# Shaping an antibody against mouse Skint8

A loop valine, flanked by a proline and a threonine, offers both a hydrophobic side chain and a backbone available for hydrogen bonding. It belongs to the target, the Ig-like C1-type domain of mouse Selection and upkeep of intraepithelial T-cells protein 8 (Skint8).

Target sequence: AVGLETEIHVQAPDADGVMVECNTGGWFPRPQMEWRDSKGATLPHSLKSYSQDEARFFHMKMTLLLTNMSHGSIICCISNPVTGEEKQTSII

Starting antibody Fv: VH: EVQLVQSGAEVKKPGASVKVSCKASGYTDTDYLMHWVRQAPGQGLEWIGGINPSSGKIVYRRKFQGRVTMTADTSTSTVYMELSSLRSEDTAVYYCARLDLYTLVIVWGQGTLVTVSS VL: DVQVTQSPSSLSASVGDRVTITCRSSQSLSSFDTYYLISWYLHKPGKAPQLLIYEASKRASGVPDRFSGSGSGTDFTLTISSLQPEDFATYYCMQLVRMRLTFGQGTKVEIK

Co-folded model of the target and the binder:
Amino acid sequence: AVGLETEIHVQAPDADGVMVECNTGGWFPRPQMEWRDSKGATLPHSLKSYSQDEARFFHMKMTLLLTNMSHGSIICCISNPVTGEEKQTSII
Amino acid sequence: EVQLVQSGAEVKKPGASVKVSCKASGYTDTDYLMHWVRQAPGQGLEWIGGINPSSGKIVYRRKFQGRVTMTADTSTSTVYMELSSLRSEDTAVYYCARLDLYTLVIVWGQGTLVTVSS
Amino acid sequence: DVQVTQSPSSLSASVGDRVTITCRSSQSLSSFDTYYLISWYLHKPGKAPQLLIYEASKRASGVPDRFSGSGSGTDFTLTISSLQPEDFATYYCMQLVRMRLTFGQGTKVEIK
């Protein structure tokens, strides 16, 4: 399965930077996730967690602390490793 | 249980085409990938390509790009593989293999012998 | 392209022997969270391949307990704890990534 809606949440900026969080559910098998910049490069240091529900679908959460705001938009990229189907959700 | 029944053996001349069918029977409510795999005499298993009938996505092994066409008829639960410009090295048993996208379990067809000889 | 190397190419064994076959993938799925879909098949001439192990370690329905799979990263192993007469066959590992299947070259298990 290629998942349901993906949501991005942004916390108000503070001295440490901006925390962004990407949430998505309804995936099977466990999807691959990463943050990318507008040029397609993978952003390092994301933290990932998951849970699996009773129907065997995965709920994924991926967070990143942005300390340099020069990236422009950032993209939460999620893919099914079996089918190769991918979803992308952007935030500026 | 899902069972896959393939079309019968074929004898072809070099340069011809062959179209092999694979029909699923039994419980088939889940999304799936259908793969085609062959084994030539004395050789191992060789993947040819795969089709996702739900999304319409098709992927061919580069070696076969340009000579193979895969199609699906969801109304009859049948997928097809057509291989053109046949050569003697295409002589093999051709298998369809169904991957259930919910369970990740693969079921194989019985195999179809294709013989290419002059 | 992913390459899958299987070892050994053949082996001779007696009924009751413990048999180990290994499979190495040239690369994992790219990214921080990789997920391997490694499966193992038994194949006899004139018959369709038979699924033994999927998701690297899960035994398929109806497959005897003597078959087990293990491994992580790029290295995977199929073990037959006590070889039976019906186990003399050719074994294949397979990796599935983004709709593409890659088979190992096969391991022929022969009676000694």
């Amino acid at each position: 399965a290629v998942g349901l809606e993906t949501e991005i949440h942004v916390q108000a900026p503070d001295a440490d930077g901006v925390m962004v969080e990407c949430n998505t559910g309804g995936w099977f098998p466990r999807p691959q996730m990463e943050w990318r910049d507008s040029k397609g490069a993978t952003l390092p240091h994301s933290l990932k967690s998951y849970s699996q529900d009773e129907a065997r679908f995965f709920h994924m959460k991926m967070t990143l602390l942005l300390t340099n705001m020069s990236h422009g938009s950032i993209i939460c990229c999620i893919s099914n490793p079996v089918t190769g189907e991918e979803k992308q959700t952007s935030i500026i | 249980e899902v069972q896959l029944v393939q079309s019968g053996a074929e004898v072809k001349k070099p340069g011809a085409s062959v179209k092999v069918s694979c029909k699923a029977s039994g419980y088939t409510d889940t999304d799936y990938l259908m793969h085609w795999v062959r084994q030539a005499p004395g050789q191992g298993l060789e993947w040819i390509g795969g089709i996702n009938p739900s999304s319409g996505k098709i992927v061919y092994r580069r070696k076969f790009q340009g000579r193979v066409t895969m199609t699906a008829d969801t109304s009859t639960s049948t997928v097809y593989m057509e291989l053109s410009s046949l050569r003697s090295e295409d002589t093999a048993v051709y298998y369809c293999a169904r991957l259930d996208l919910y369970t990740l379990v693969i079921v194989w067809g019985q195999g179809t012998l294709v013989t290419v000889s002059s | 392209d992913v390459q899958v190397t299987q070892s050994p190419s053949s082996l001779s064994a007696s009924v009751g022997d413990r048999v180990t076959i290994t499979c190495r993938s040239s690369q994992s799925l790219s990214s921080f969270d990789t997920y391997y879909l490694i499966s193992w098949y038994l194949h006899k001439p004139g018959k369709a391949p038979q699924l033994l192990i999927y998701e690297a370690s899960k035994r398929a329905s109806g497959v005897p307990d003597r078959f087990s799979g293990s491994g992580s990263g790029t290295d995977f192993t199929l073990t037959i704890s006590s070889l039976q007469p019906e186990d003399f066959a050719t074994y294949y590992c397979m990796q599935l990534v983004r709709m593409r299947l890659t088979f190992g070259q096969g391991t022929k298990v022969e009676i000694k």

Every structure and outcome here is a computed prediction, not a laboratory measurement. H: and L: mark the antibody's heavy and light chains, and target residues have no prefix. Numbering is sequential along each chain.

Initially, CDR-L3 lies along Pro81 to Gly84, CDR-H3 covers Phe28 and Pro29, and CDR-L1 reaches Lys48. Each candidate is compared with its parent, the best design so far, and edits carry forward only where stated.

## Around Val82 and Lys48

What follows from changing H:leucine 33 to valine, H:lysine 57 to tyrosine, H:leucine 99 to tyrosine and L:phenylalanine 32 to glutamate? Predicted binding is far weaker. Both leucines grazed Val82, the lysine hydrogen-bonded to Thr83's backbone, and the phenylalanine rested against Lys48. No reliable pose remains to identify the cause.

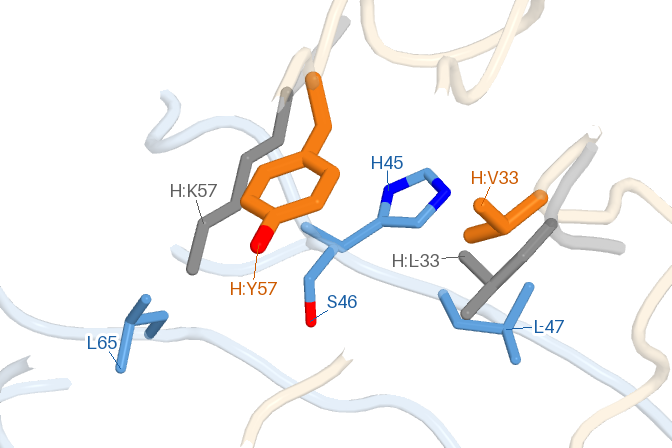
H:lysine 57 to tyrosine and H:leucine 33 to valine (old gray, new orange) appear with target His45, Ser46, Leu47 and Leu65 (blue), the old binder overlaid on the new pose. These views use one predicted model apiece and draw its polar contacts as dashes; the description keeps to bonds found in a majority of the models.

What about H:tyrosine 102 to asparagine, L:phenylalanine 32 to valine and L:alanine 56 to glycine? Predicted binding is essentially unchanged. The pose shifts, and L:Val32 meets Gln32 instead of Lys48. H:Asn102 keeps the backbone hydrogen bond to Arg56, while L:Gly56 stays out of contact.

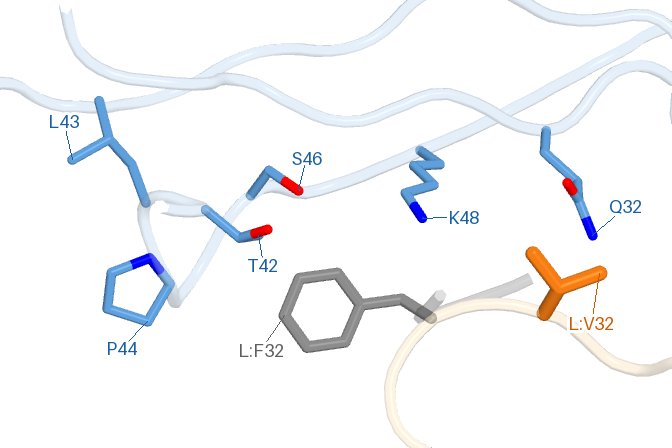
L:phenylalanine 32 to valine, with Gln32 and Lys48.

How do H:tyrosine 102 to arginine, H:leucine 104 to proline, L:serine 31 to tyrosine and L:serine 57 to lysine fare? This candidate scores far below the parent, without a dependable pose. Removing the leucine that covered Phe28 and Pro29, or adding positive charge near Arg56, could contribute.

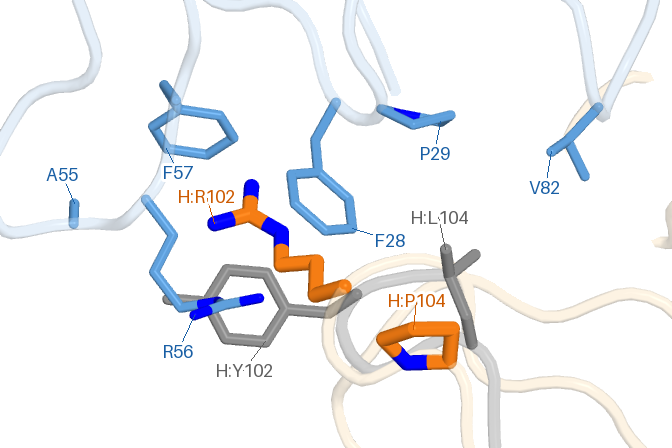
H:tyrosine 102 to arginine and H:leucine 104 to proline, with Phe28, Pro29 and Arg56.

## Pro81, Gln32 and their surroundings

What comes of H:serine 54 to glycine, L:lysine 58 to arginine and L:valine 97 to tryptophan? The modelled interaction gets stronger, and this becomes the parent. Valine only brushed Pro81, whereas the broad indole lies against Pro81 and Gln32, a plausible source of the gain. L:Glu55 also acquires a salt bridge to Arg56. L:Arg58 remains near that like charge, and H:Gly54 makes no steady contact.

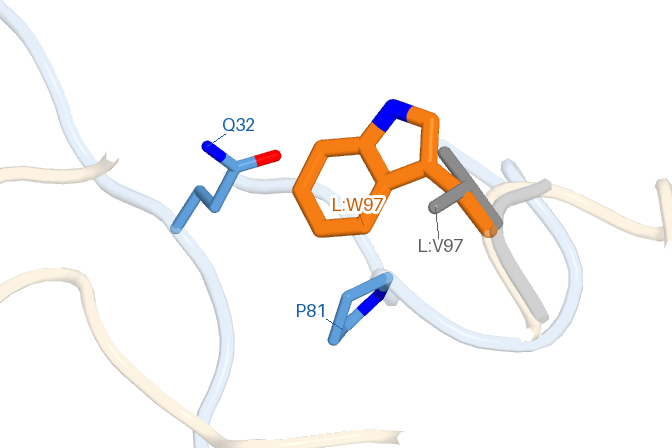
L:valine 97 to tryptophan, with Gln32 and Pro81.

What happens with L:leucine 29 to aspartate, L:serine 30 to glutamate, L:phenylalanine 32 to valine and L:threonine 34 to isoleucine? Predicted binding is improved, and these edits carry forward. L:Asp29 makes a new hydrogen bond to Gln32, L:Val32 packs there instead of on Lys48, and L:Glu30 grazes Arg30. H:Asn52 and H:Ser55 gain bonds to Glu85, as does H:Leu101 to Ala1. These gains apparently outweigh losses that include L:Thr34's backbone bond to Arg30.

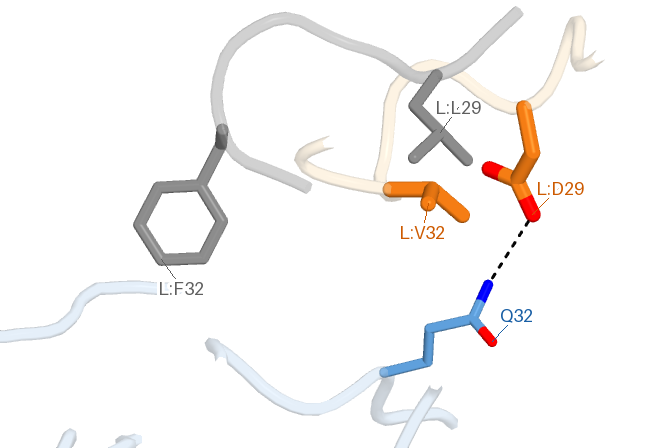
L:phenylalanine 32 to valine and L:leucine 29 to aspartate, with Gln32, the old binder overlaid on the new pose.

Where do H:leucine 99 to valine, L:serine 31 to threonine and L:tryptophan 97 to valine lead? Predicted binding is greatly reduced. L:Val97 only skims Pro81, L:Thr31 keeps the bond to Gln32 but loses Arg30, and H:Val99 no longer brushes Val82. Lost tryptophan packing is one likely contributor.

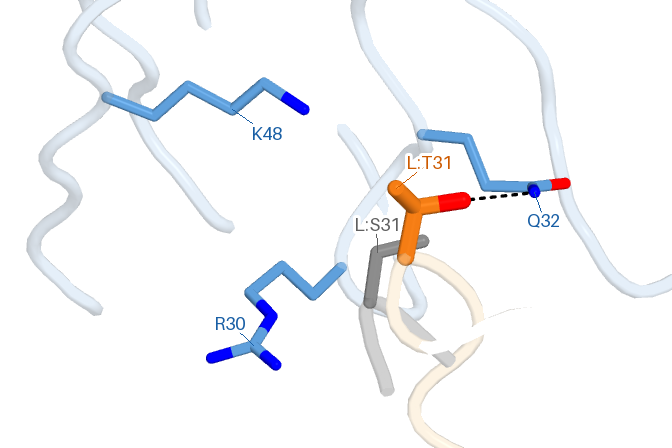
L:serine 31 to threonine, with Arg30, Gln32 and Lys48.

And H:lysine 57 to leucine, L:aspartate 29 to glutamate and L:tryptophan 97 to serine? The modelled interaction gets weaker. L:Glu29 preserves the Gln32 bond, and H:Leu57 is as marginal as the lysine. Suspicion therefore falls on the small serine, which leaves Pro81 largely uncovered.

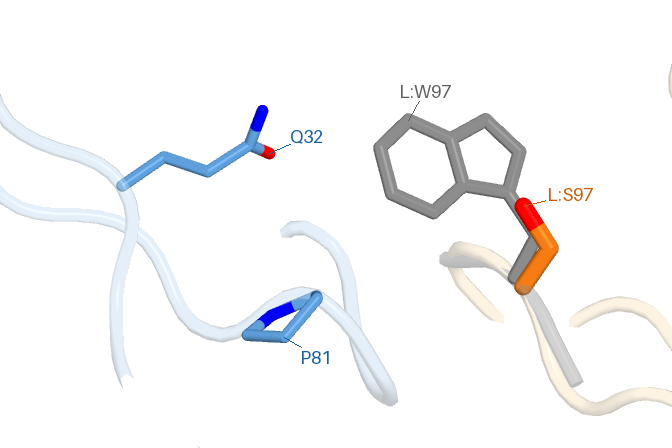
L:tryptophan 97 to serine, with Gln32 and Pro81.

What results from H:tyrosine 102 to asparagine, L:serine 31 to aspartate and L:arginine 98 to asparagine? The candidate scores about level with the parent. L:Asp31 trades a Gln32 bond for a Lys48 salt bridge. L:Asn98 keeps the backbone bonds to Pro81 and Val82 but lets go of Gln32 and Gly84. The tyrosine's Phe57 packing and the Glu85 bonds also disappear, perhaps offsetting the new bridge.

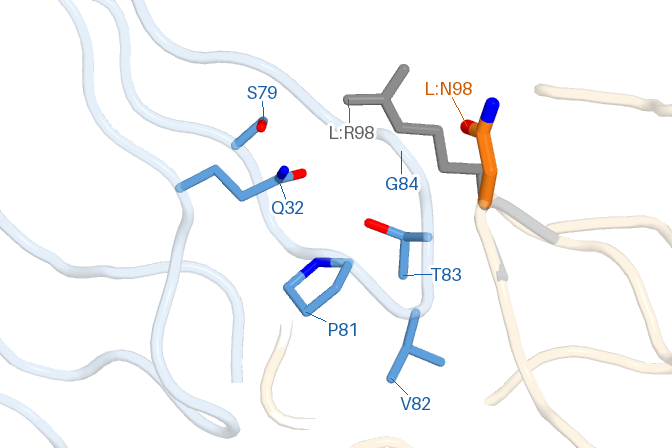
L:arginine 98 to asparagine, with Gln32, Pro81, Val82 and Gly84.

How about H:leucine 101 to threonine, L:glutamate 55 to aspartate and L:tryptophan 97 to isoleucine? Predicted binding is much weaker. L:Asp55 still pairs with Arg56, but threonine gives up the leucine's Thr83 packing and Ala1 backbone bond, and isoleucine scarcely reaches Pro81. Both positions may need their bulk.

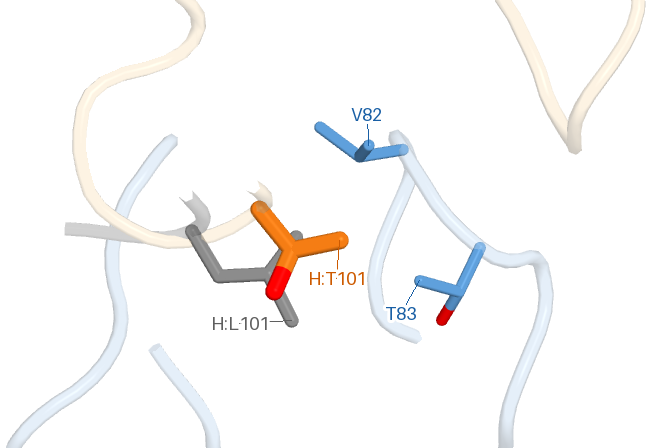
H:leucine 101 to threonine, with Val82 and Thr83.

## The charges at Arg30, Lys48 and Glu85

What do H:tyrosine 102 to isoleucine, L:serine 31 to aspartate and L:aspartate 33 to glutamate do? They leave predicted binding about the same. L:Glu33 retains the Arg30 salt bridge, while L:Asp31 exchanges bonds to Arg30 and Gln32 for a bridge to Lys48. Contacts with Phe57 and Glu85 are lost, suggesting another even trade.

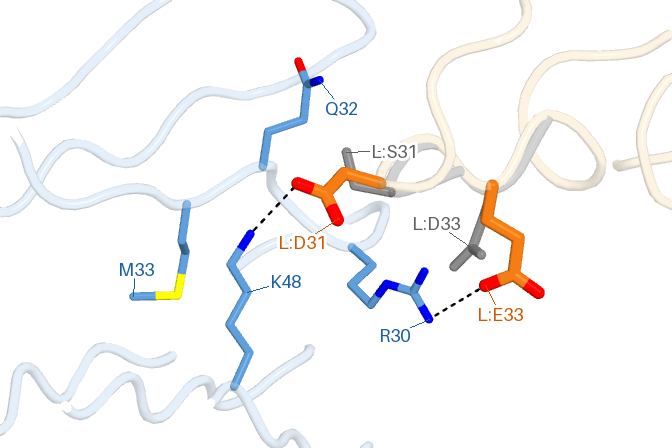
L:serine 31 to aspartate and L:aspartate 33 to glutamate, with Arg30, Gln32 and Lys48.

What follows from H:serine 55 to asparagine, L:serine 31 to aspartate and L:tyrosine 36 to methionine? This candidate scores slightly above the parent and replaces it. Here L:Asp31 bridges both Arg30 and Lys48, and H:Asn55 keeps a Glu85 bond although H:Asn52 loses its own. Methionine covers Phe28 and Pro29 but misses Phe58. Earlier candidates with this aspartate gained nothing, so any benefit seems to depend on context.

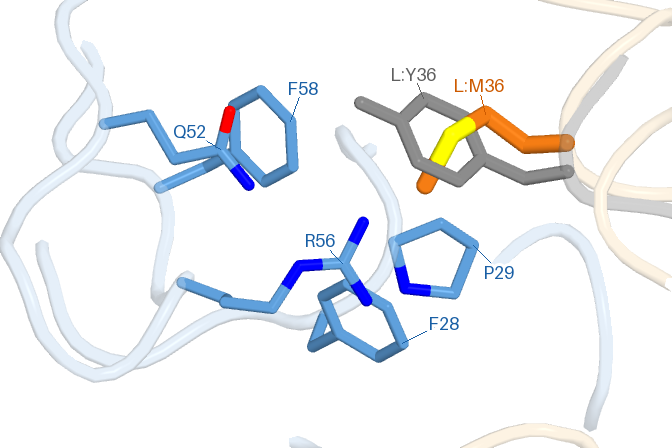
L:tyrosine 36 to methionine, with Phe28, Pro29 and Phe58.

How do H:asparagine 55 to arginine, L:valine 32 to asparagine and L:leucine 37 to isoleucine fare? Predicted binding is slightly reduced. Arginine turns the Glu85 hydrogen bond into a salt bridge, and isoleucine settles against Pro81 and Val82. However, L:Asn32 swaps Gln32 packing for a backbone bond to Arg30, and L:Asp29 also releases Gln32, which may tip the balance.

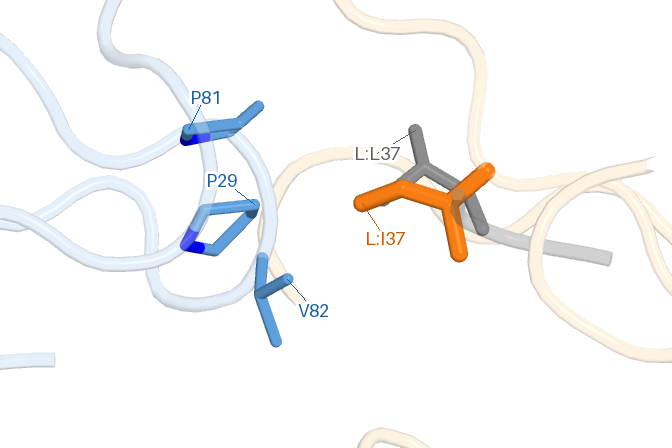
L:leucine 37 to isoleucine, with Pro29, Pro81 and Val82.

## The Phe28 and Pro81 segments

What happens with H:leucine 104 to proline, L:aspartate 31 to phenylalanine, L:methionine 36 to tyrosine and L:arginine 58 to lysine? The modelled interaction weakens. Phenylalanine spreads across Met33, Tyr50 and Met60 but cannot form the aspartate's salt bridges, and proline surrenders packing against Phe28, Pro29 and Val82. Those losses probably dominate, though tyrosine regains Phe58. L:Lys58 stays near Arg56.

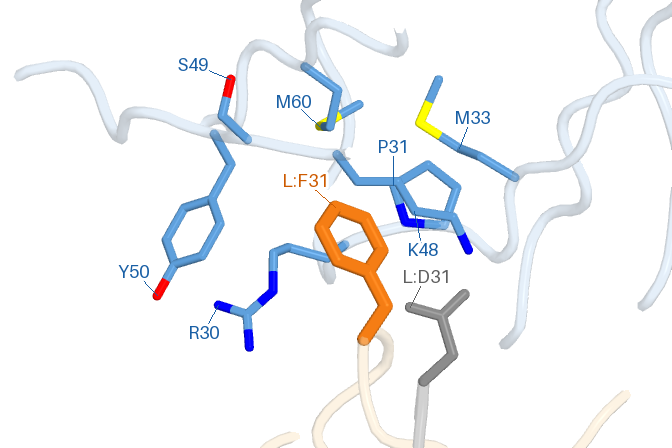
L:aspartate 31 to phenylalanine, with Arg30, Met33, Lys48, Tyr50 and Met60.

What about H:aspartate 31 to asparagine, H:tyrosine 102 to asparagine and L:valine 32 to tyrosine? Predicted binding is practically unchanged. L:Tyr32 extends beyond Gln32 to Arg30, Pro31 and Pro81. Possibly cancelling this, L:Asp33 loses its Arg30 bridge and H:Asn102 leaves Ala1 and Phe57. H:Asn31 remains out of contact.

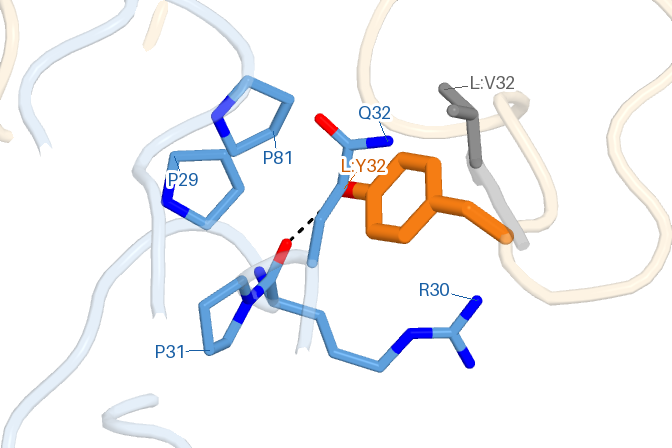
L:valine 32 to tyrosine, with Arg30, Pro31, Gln32 and Pro81.

Where do H:aspartate 31 to asparagine, L:valine 32 to phenylalanine, L:arginine 98 to asparagine and L:arginine 100 to proline lead? The candidate scores far below the parent and cannot be placed reliably. L:Val32 and L:Arg98 both contacted Gln32, though the asparagine edits were tolerated earlier. L:Arg100 had no steady contact, but proline there might distort CDR-L3.

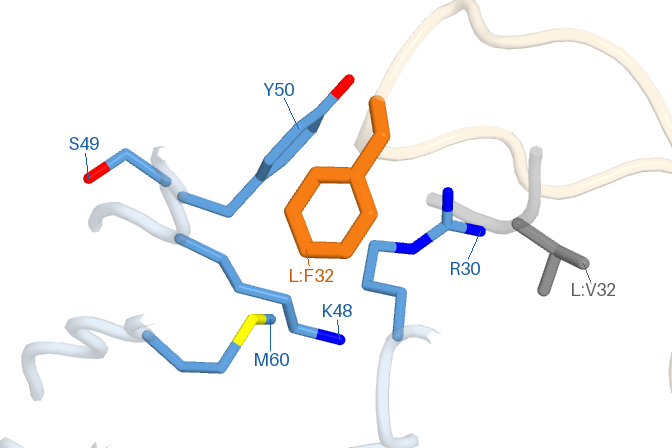
L:valine 32 to phenylalanine, with Arg30, Lys48 and Tyr50, the old binder overlaid on the new pose.

And L:aspartate 31 to tryptophan, L:arginine 58 to aspartate, L:arginine 98 to phenylalanine and L:methionine 99 to tyrosine? Predicted binding is far weaker, with no trustworthy pose. The acid that paired with Arg30 and Lys48 is gone, and the CDR-L3 aromatics may disrupt backbone pairing with Pro81 and Val82.

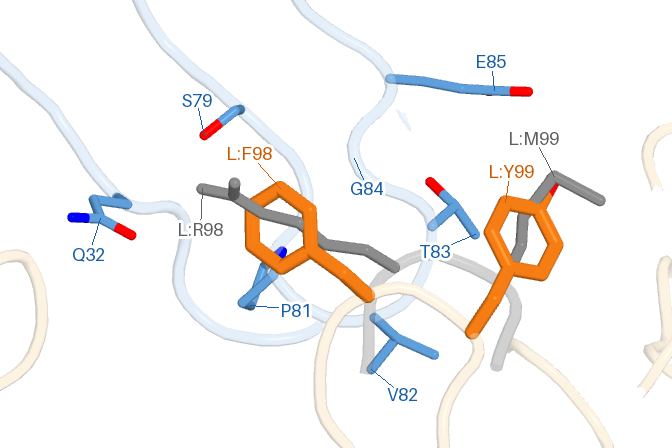
L:arginine 98 to phenylalanine and L:methionine 99 to tyrosine, with Pro81, Val82 and Thr83.

What comes of H:leucine 104 to proline, L:aspartate 31 to phenylalanine and L:arginine 58 to lysine? The modelled interaction gets much weaker. Proline retains only Phe28, phenylalanine replaces salt bridges with packing, and lysine stays near Arg56. The same edits cost less alongside L:Tyr36, so tyrosine appears helpful in this background, perhaps by reaching Phe58.

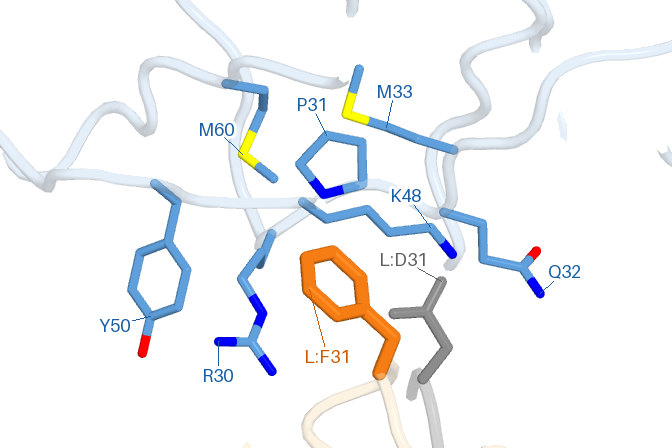
L:aspartate 31 to phenylalanine, with Arg30, Lys48 and Met60.

## The whole interface

The best design is the parent that introduced H:Asn55, L:Asp31 and L:Met36. It inherits H:Gly54, L:Asp29, L:Glu30, L:Val32, L:Ile34, L:Arg58 and L:Trp97, and its predicted binding is far stronger than the starting design's.

Final sequence: VH: EVQLVQSGAEVKKPGASVKVSCKASGYTDTDYLMHWVRQAPGQGLEWIGGINPGNGKIVYRRKFQGRVTMTADTSTSTVYMELSSLRSEDTAVYYCARLDLYTLVIVWGQGTLVTVSS VL: DVQVTQSPSSLSASVGDRVTITCRSSQSDEDVDIYMLISWYLHKPGKAPQLLIYEASRRASGVPDRFSGSGSGTDFTLTISSLQPEDFATYYCMQLWRMRLTFGQGTKVEIK

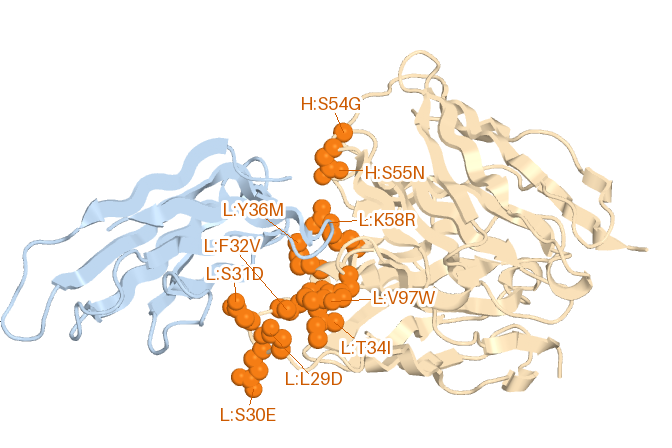
The final complex, with the target pale blue, the binder pale orange and side chains differing from the start as orange spheres.

The predictions favor a hydrophobic center, with a large aromatic, L:Trp97, on Pro81 and aliphatic side chains around it: L:Leu96 on Val82, H:Leu101 on Thr83, and H:Leu104 across Phe28, Pro29 and Val82. L:Arg98 and L:Met99 supply backbone pairing with the Val82 loop.

Around this center, they favor acids facing target bases: L:Asp31 at Arg30 and Lys48, L:Asp33 at Arg30, and L:Glu55 at Arg56. Hydrogen-bond partners suit Gln32 (L:Asp29) and Glu85 (H:Asn55), while H:Tyr102 appears replaceable by asparagine or isoleucine.

Because edits came in groups, individual preferences are inferences. On that basis, the predictions argue against shrinking L:Trp97, introducing proline at H:Leu104 or L:Arg100, and trading the salt bridges of L:Asp31 for aromatic bulk.